# A minibinder for a DNA-binding response regulator

The target is a DNA-binding response regulator from Bacteria candidate phyla, possibly a single domain of it.

Target sequence: MTATILVVEDERDLATTYQRLLSRAGWRVVMVGTRQEAMLVLAGESPPTLAIVDRQLPDGDGLDVLRAGLASGTRVIMVTGYGSAATRRLALDEGAAGFLAKPFSSHELLELVRAIADDRPPPDAMPPPTPPAPRPPHPGLPC

Starting binder sequence: NEEEEKLDLILKYMTRIDFPAEENGLVSKKDRDEMFKFFKKEINSPEMDDISHDSLDTIFKKIQILMKKKKKEKEEEEEEEEEEEQ

A model of the two together, with the target as the first chain:
Amino acid sequence: MTATILVVEDERDLATTYQRLLSRAGWRVVMVGTRQEAMLVLAGESPPTLAIVDRQLPDGDGLDVLRAGLASGTRVIMVTGYGSAATRRLALDEGAAGFLAKPFSSHELLELVRAIADDRPPPDAMPPPTPPAPRPPHPGLPC
Amino acid sequence: NEEEEKLDLILKYMTRIDFPAEENGLVSKKDRDEMFKFFKKEINSPEMDDISHDSLDTIFKKIQILMKKKKKEKEEEEEEEEEEEQ
Repeated sequence: MTATILVVEDERDLATTYQRLLSRAGWRVVMVGTRQEAMLVLAGESPPTLAIVDRQLPDGDGLDVLRAGLASGTRVIMVTGYGSAATRRLALDEGAAGFLAKPFSSHELLELVRAIADDRPPPDAMPPPTPPAPRPPHPGLPC
Repeated sequence: NEEEEKLDLILKYMTRIDFPAEENGLVSKKDRDEMFKFFKKEINSPEMDDISHDSLDTIFKKIQILMKKKKKEKEEEEEEEEEEEQ
């Protein structure tokens, strides 16, 4: 069974770009453009495995979608253009599984989605023990 | 692959366009819609040879110029209204 990701983003071209990236990576994607539509999907019989939710939606705050996802067992990545450290901490304290501040790359998006799908904490959610110092230089090669 | 590189570049620039200044508040929905409409038109233009960092950076700079002009026009309208009230 292919895991389903809900994308909650009102800008259609951006949502389509998320969908193309996530579908190429092997996920089924459902796209909605409003908070209310997202609430209906989350309350349905087959809620998605995870949701990517823009904080700023035309009919309200994406934090409402985060709270609905928590109630239905869907893990949520919050996305915002206002990505201060305080904003990030607040989203994570409210139970977000991850956080993305605009602008971001497809690598950042996919790494976070994969980490959540593998049931790992996101890289920024909990500081791991410090990894060892970088390995000695390898004569290996960029390409 | 080439298609993955193009999607990555498109995502980076779309999220740059959709990034309002932290302290200056949100870009209006109308201005946001115009920026994305312009971006989509430019990347789908027959004159667009390749989706690359340079071509998308050029489009982004055009969008920034467009938004700067709109801000200046709003400021000039406000000044004219103040002068008429004397």

All structures and binding effects here are computed, and only experiments could confirm them.

## The amino-terminal helix and its surroundings

Problem: Round 1 changes the binder's Leu7 to Tyr and Arg16 to Glu. Leu7 lies against target Arg20 and Leu21, and Arg16 against target Pro103. How does predicted binding respond?

Solution: It is far weaker, and no reliable binding arrangement emerges. The aromatic ring may be too bulky or the charge reversal unwelcome. The starting design remains the current lead.

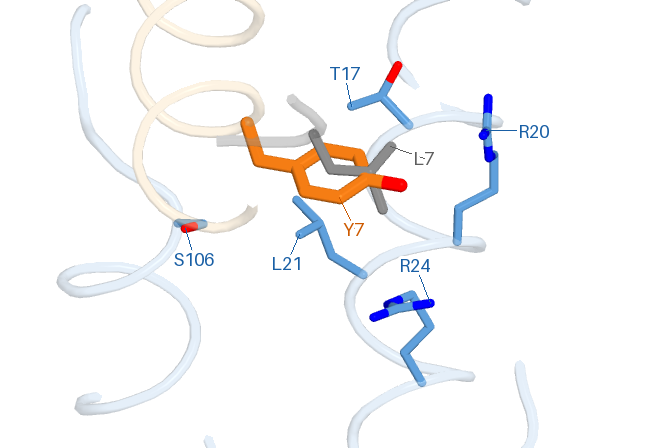
Leu7 to Tyr, overlaid on the earlier pose near target Arg20, Leu21 and Arg24, with the old side chain gray, the new one orange and target residues blue. Each close-up shows one of several predicted models, with close polar atoms joined by dashes; the description keeps to bonds found in a majority of the models.

Problem: Round 2 tries Leu7 to Ala and Arg16 to Gln, plus Asn1 to Met, where the binder grazes target Arg24. What follows?

Solution: The variant scores far below the current lead, again without a dependable pose. Alanine may leave a gap beside target Leu21, but both rounds also replace Arg16, so neither isolates position 7.

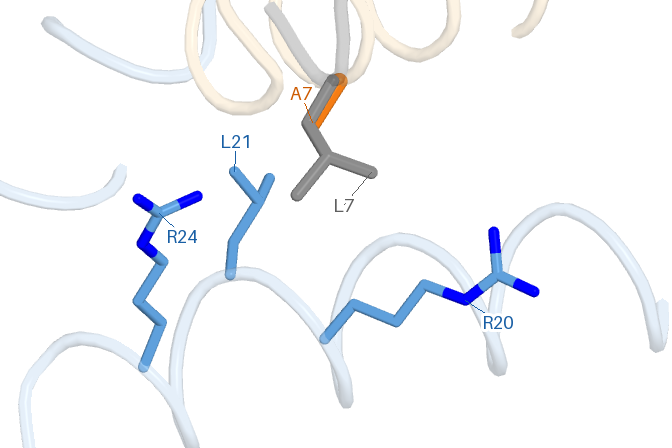
Leu7 to Ala beside target Arg20, Leu21 and Arg24.

Problem: Round 3 combines Asp8 to Ser, Pro20 to Ala and Lys40 to Met. Asp8 packs against target Ser106 and hydrogen-bonds to its side chain and backbone. Pro20 rests on target Tyr82, and Lys40, in helix 2, forms a salt bridge with target Asp13. What is the net effect?

Solution: The combination is predicted to improve binding and becomes the current lead. Ser8 keeps a hydrogen bond to target Ser106, Ala20 has no lasting contact, and Met40 lies against target Asp13 without a salt bridge. Contacts are lost, so they do not explain the gain. Removing proline may steady helix 1, but no substitution can be credited alone.

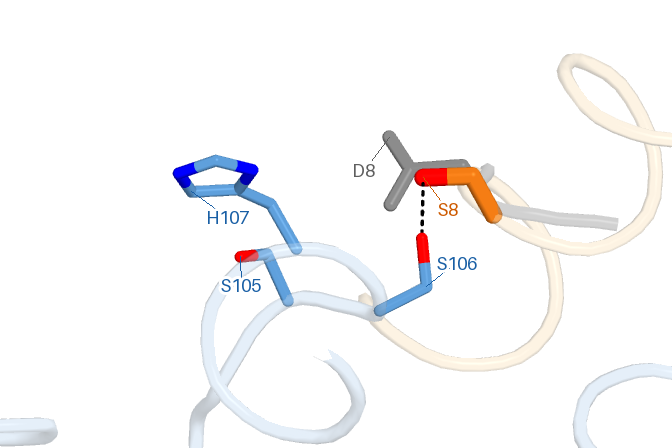
Asp8 to Ser near target Ser105, Ser106 and His107.

Problem: Round 4 makes Ser8 to Pro and Met14 to Ile. Ser8 hydrogen-bonds to target Ser106, while Met14 covers target Asp13 and Leu14. How does the pair fare?

Solution: It is expected to reduce affinity greatly, and the model cannot place the binder with confidence. Proline lacks the backbone NH a helix needs, and branched isoleucine may fit worse than flexible methionine. Either could be responsible.

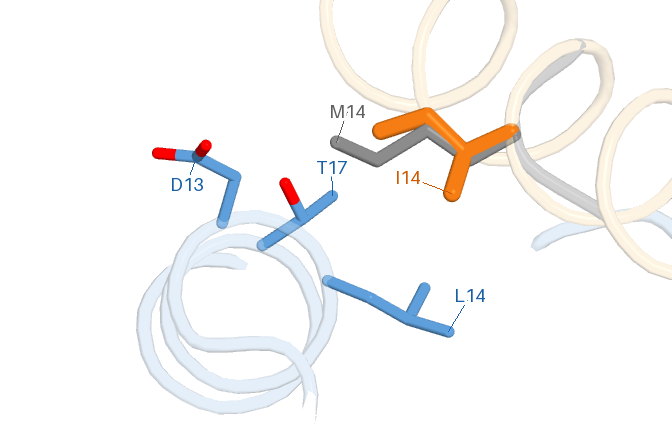
Met14 to Ile, overlaid on the earlier pose by target Asp13, Leu14 and Thr17.

Problem: Round 5 brings Glu4 to Asp and Ala21 to Met. Glu4 lies along target Arg24 and forms a salt bridge with it, while Ala21 has no stable target contact. Which way does the prediction move?

Solution: Predicted binding is stronger, and both substitutions join the current lead. Asp4 keeps the salt bridge but not the packing, and Met21 still makes no lasting contact. The shorter acid appears sufficient, though the contacts leave the gain unexplained.

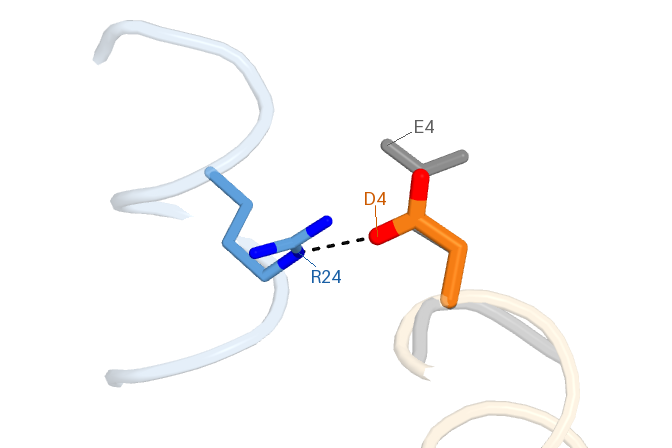
Glu4 to Asp beside target Arg24.

## The middle and tip of helix 1

Problem: Round 6 changes only Thr15 to Gln. Thr15 nestles against the target's Lys102, Pro103 and Phe104 loop and hydrogen-bonds to the Phe104 backbone. What does a longer polar side chain do?

Solution: It is predicted to impair binding severely. Gln15 keeps the hydrogen bond but packs only against Pro103. The binder's Arg16 loses its contact with target Pro103, and Asp18 and Phe19 stop packing against target Lys102. Compact threonine probably lets this whole stretch of helix sit close to the loop.

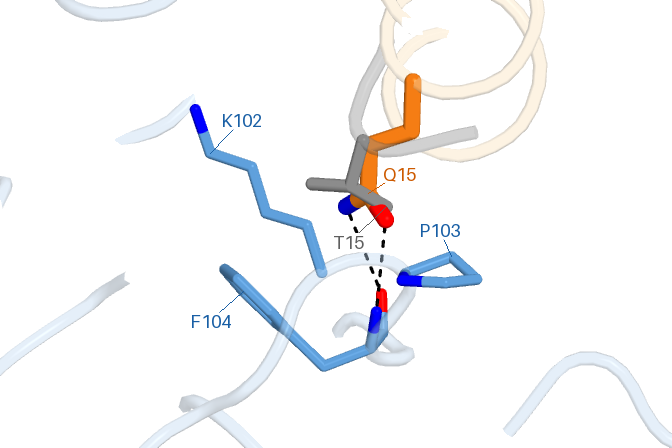
Thr15 to Gln at target Lys102, Pro103 and Phe104.

Problem: Round 7 tries Asn1 to Ser. In the current lead, Asn1 hydrogen-bonds to target Arg24. What happens?

Solution: The variant is superior by the score and takes over as the current lead. Ser1 only brushes Arg24, so the contacts offer no explanation. Serine often caps the start of a helix well, but so does asparagine.

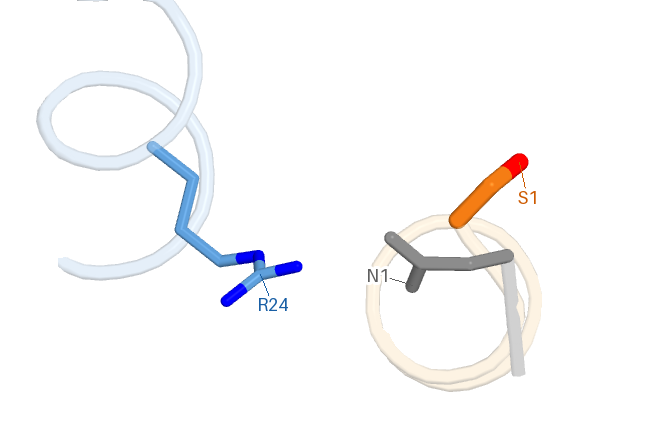
Asn1 to Ser near target Arg24.

Problem: Round 8 repeats Thr15 to Gln with Ser1 in place. Thr15 still sits against target Lys102, Pro103 and Phe104. Does the background matter?

Solution: Predicted binding is once more far weaker. Gln15 again holds the backbone hydrogen bond and packs only against Pro103, while the binder's Arg16 and Asp18 lose packing on the loop. The hydrogen bond alone seems insufficient.

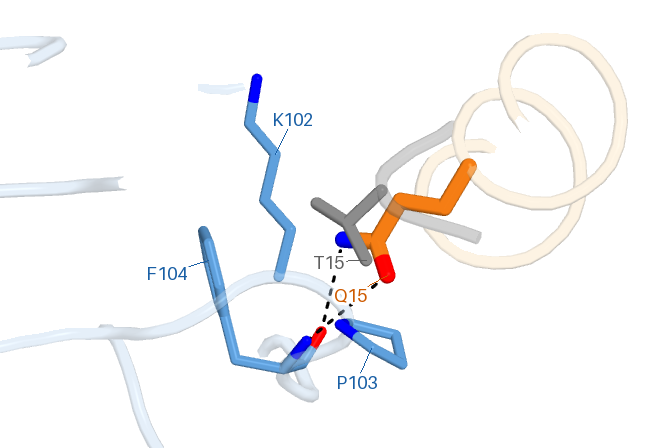
Thr15 to Gln beside target Lys102, Pro103 and Phe104.

## Around the target's Lys102 and Gly81

Problem: Round 9 joins Thr15 to Gln with Asp18 to Gln and Glu34 to Lys. Beside Thr15's loop contacts, Asp18 forms a salt bridge with target Lys102. Glu34, in helix 2, has no regular target contact. How do they perform together?

Solution: They score far below the current lead. Gln15 loses packing as before, Gln18 offers Lys102 a neutral hydrogen bond, and Lys34 makes no lasting contact. The binder's Arg32 also loses its salt bridge to target Glu9. Gln15 alone could account for a large drop.

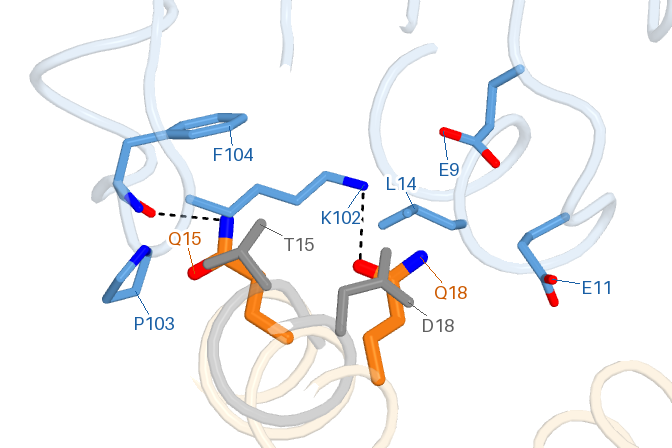
Thr15 to Gln and Asp18 to Gln, with target Lys102, Pro103, Phe104 and nearby residues.

Problem: Round 10 changes Glu22 to Asn. Glu22, in helix 1, rests against target Gly81 and Tyr82. What does a shorter, neutral residue do?

Solution: Predicted binding is essentially unchanged, and the current lead keeps Glu22. Asn22 trades the packing for a hydrogen bond to the Gly81 backbone, which suggests that the charge here is dispensable.

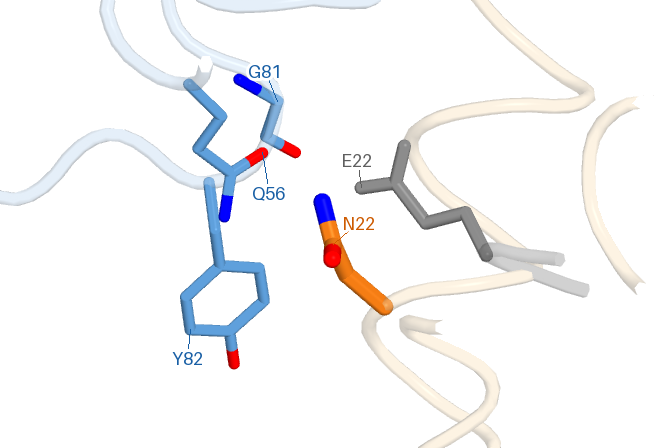
Glu22 to Asn near target Gln56, Gly81 and Tyr82.

Problem: Round 11 pairs Thr15 to Gln with Asp18 to Gln, leaving Glu34 alone. Both original residues touch target Lys102. What is the result?

Solution: The pair is far inferior by the score. Gln18 hydrogen-bonds to Lys102, and this time Gln15 keeps all of threonine's contacts. Yet the binder's Arg16 and Phe19 lose their packing on the loop. Glutamine's cost may therefore lie in how it positions its neighbors.

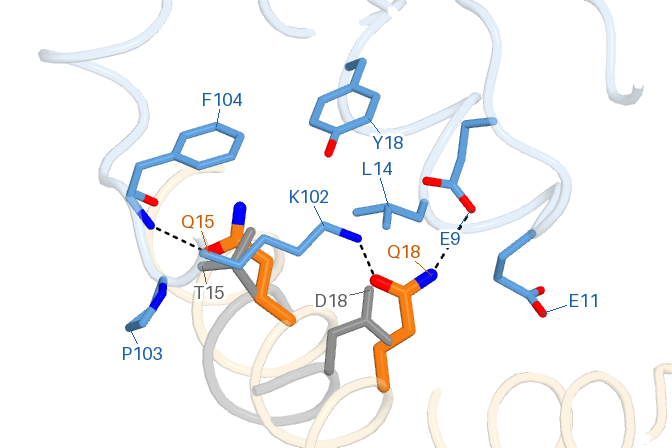
Thr15 to Gln and Asp18 to Gln among target residues including Tyr18, Lys102, Pro103 and Phe104.

Problem: Round 12 makes Phe19 to Met and Phe36 to Leu. Phe19 lies against target Lys102 and Pro103, and Phe36, in helix 2, against target Glu11 and Leu14. How do these nonaromatic hydrophobic residues compare?

Solution: Together they are expected to reduce affinity sharply. Met19 touches only Lys102, and Leu36 only Glu11. Broad rings probably cover these surfaces better, although the two effects cannot be separated.

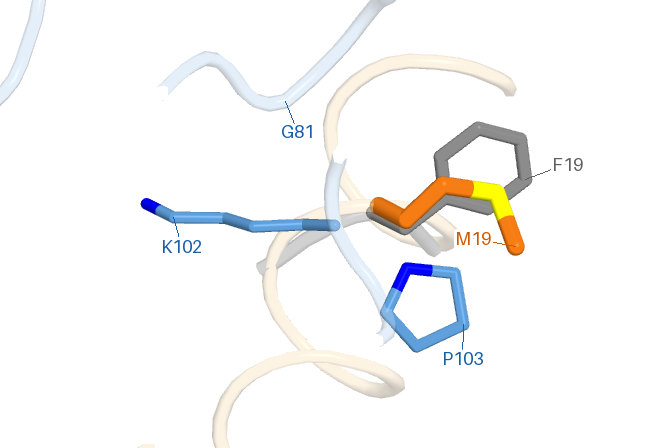
Phe19 to Met by target Gly81, Lys102 and Pro103.

Problem: Round 13 changes only Asp18 to Gly. Asp18 packs against target Lys102 and pairs with its charge. What does removing the side chain do?

Solution: It is predicted to impair binding heavily. Gly18 makes no lasting contact, and the binder's Phe19 replaces Glu22 against target Gly81. Losing the salt bridge is a likely cause, though glycine may also loosen the helix.

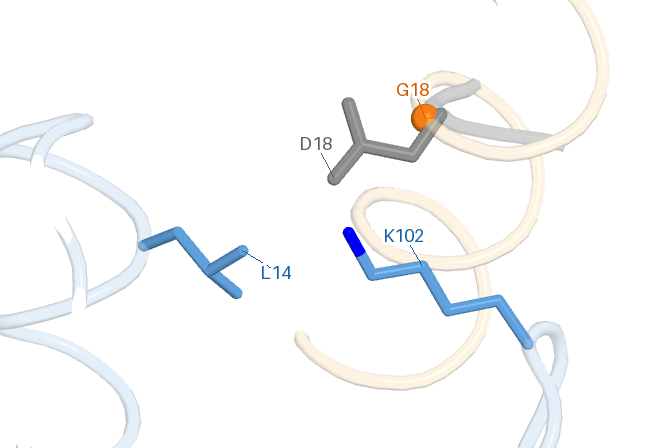
Asp18 to Gly near target Leu14 and Lys102.

## Across both helices

Problem: Round 14 combines Ile10 to Gln, Thr15 to Gln and Asp18 to Gln. Ile10, in helix 1, just grazes target Thr17, while the other two contact the target's Lys102 loop. Where does this variant land?

Solution: It scores below the current lead, though less drastically than round 11. Gln10 gains a hydrogen bond to target Thr17. Gln18 hydrogen-bonds to Lys102, and Gln15, Arg16 and Phe19 lose loop packing. Since only Gln10 distinguishes this variant from round 11, its new bond may offset part of the loss.

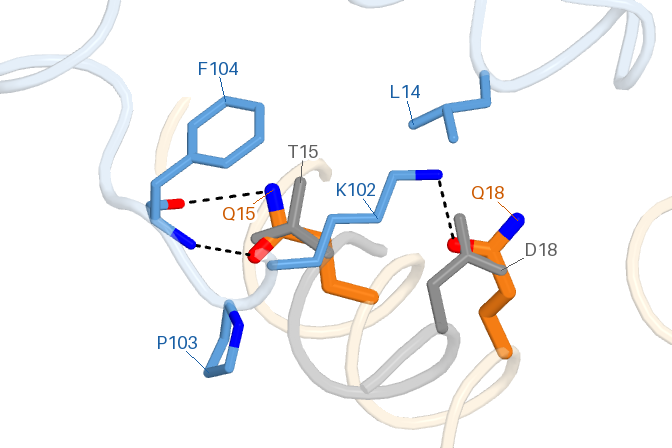
Thr15 to Gln and Asp18 to Gln with target Leu14, Lys102, Pro103 and Phe104.

Problem: Round 15 takes Ile10 to Gln and Thr15 to Gln with Phe36 to Met. The original residues meet the target at Thr17, at the Lys102 loop, and at Glu11 and Leu14, respectively. What is predicted?

Solution: Predicted binding is much weaker. Gln10 again bonds to target Thr17, but Gln15 packs only against target Pro103, Met36 misses target Leu14, and the binder's Leu11 loses target Thr17 and Leu21. Any help from Gln10 appears outweighed by the lost packing.

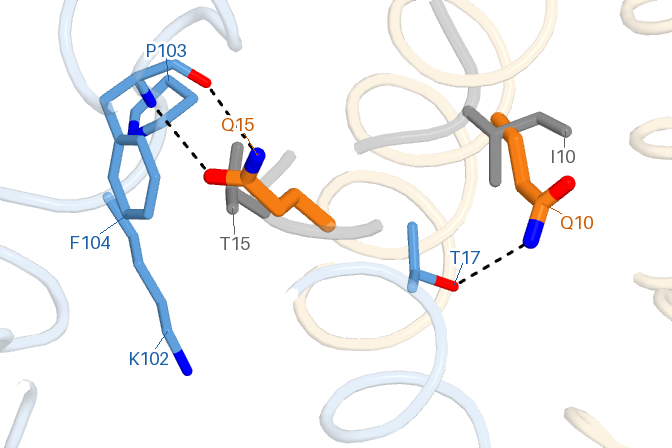
Thr15 to Gln and Ile10 to Gln near target Thr17, Lys102, Pro103 and Phe104.

Problem: Round 16 introduces Thr15 to Met, Asp18 to Trp and Lys29 to Tyr. Thr15 bonds to the target's Phe104 backbone, Asp18 pairs with target Lys102, and Lys29, in helix 2, lightly touches target Asp10. How do these less polar residues fare?

Solution: They are far inferior by the score. Met15 keeps the loop packing without the hydrogen bond, Trp18 lies against target Gly81 and Lys102 without a salt bridge, and Tyr29 meets target Asp10 and Pro58. Arg16 again loses target Pro103. Added bulk seemingly cannot replace well-placed polar contacts.

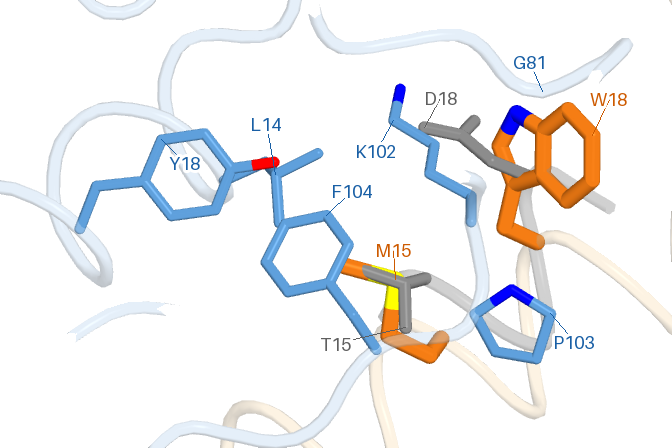
Thr15 to Met and Asp18 to Trp beside target Gly81, Lys102, Pro103 and Phe104.

Problem: Round 17 makes Glu3 to Tyr and Met14 to Trp. Glu3 forms a salt bridge with target Arg20 and rests on target Arg24. Met14 spans target Asp13, Leu14 and Thr17. What do aromatic rings do here?

Solution: They are expected to reduce affinity greatly, and no trustworthy pose is found. Tyrosine gives up the negative charge, and tryptophan may not fit methionine's space. Either or both could explain it.

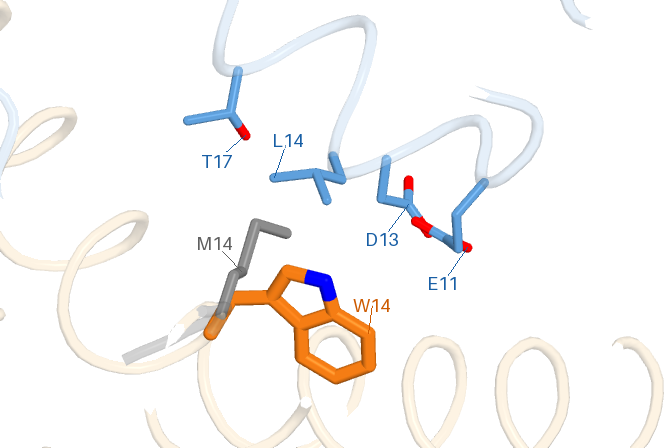
Met14 to Trp, overlaid on the earlier pose near target Glu11, Asp13, Leu14 and Thr17.

## The whole interface

The best design is the lead from round 7, carrying Asn1 to Ser, Glu4 to Asp, Asp8 to Ser, Pro20 to Ala, Ala21 to Met and Lys40 to Met. It scores far above the starting design, and its interface is predicted with confidence.

Final binder sequence: SEEDEKLSLILKYMTRIDFAMEENGLVSKKDRDEMFKFFMKEINSPEMDDISHDSLDTIFKKIQILMKKKKKEKEEEEEEEEEEEQ

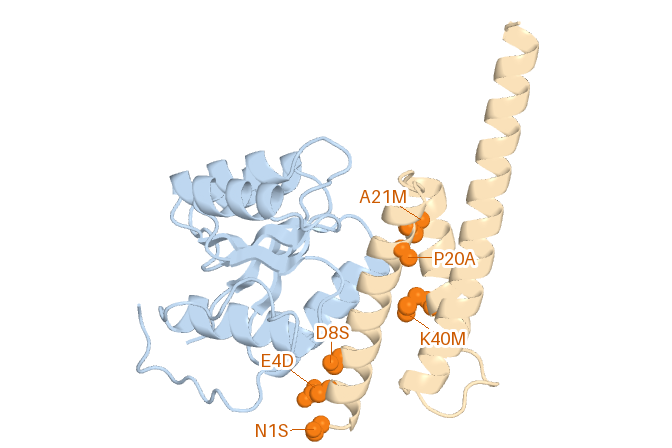
The final complex, with the target pale blue, the binder pale orange and side chains that differ from the start as orange spheres.

The predictions favor compact Thr15 against the target's Lys102 to Phe104 loop, with acidic Asp18 paired to Lys102. These have the most direct support. Every variant replacing Thr15 scores lower and loses the contact between the binder's Arg16 and target Pro103.

They also favor keeping hydrophobic Leu7, Leu11 and Met14 against the target helix running from Asp13 to Leu21, aromatic Phe19 on the loop, and Phe36 on target Leu14. Acids at binder positions 3 and 4 complement target Arg20 and Arg24, Arg32 meets target Glu9 and Asp10, and small, polar Ser8 bonds to target Ser106. These positions are changed only in combination or not at all, so the evidence is less direct.

Binder positions 1 and 22 appear more tolerant. The predictions argue against long side chains at 15 and glycine at 18 and, more tentatively, against proline at 8, resizing 7 or 14, replacing Arg16, and removing the rings at 19 and 36.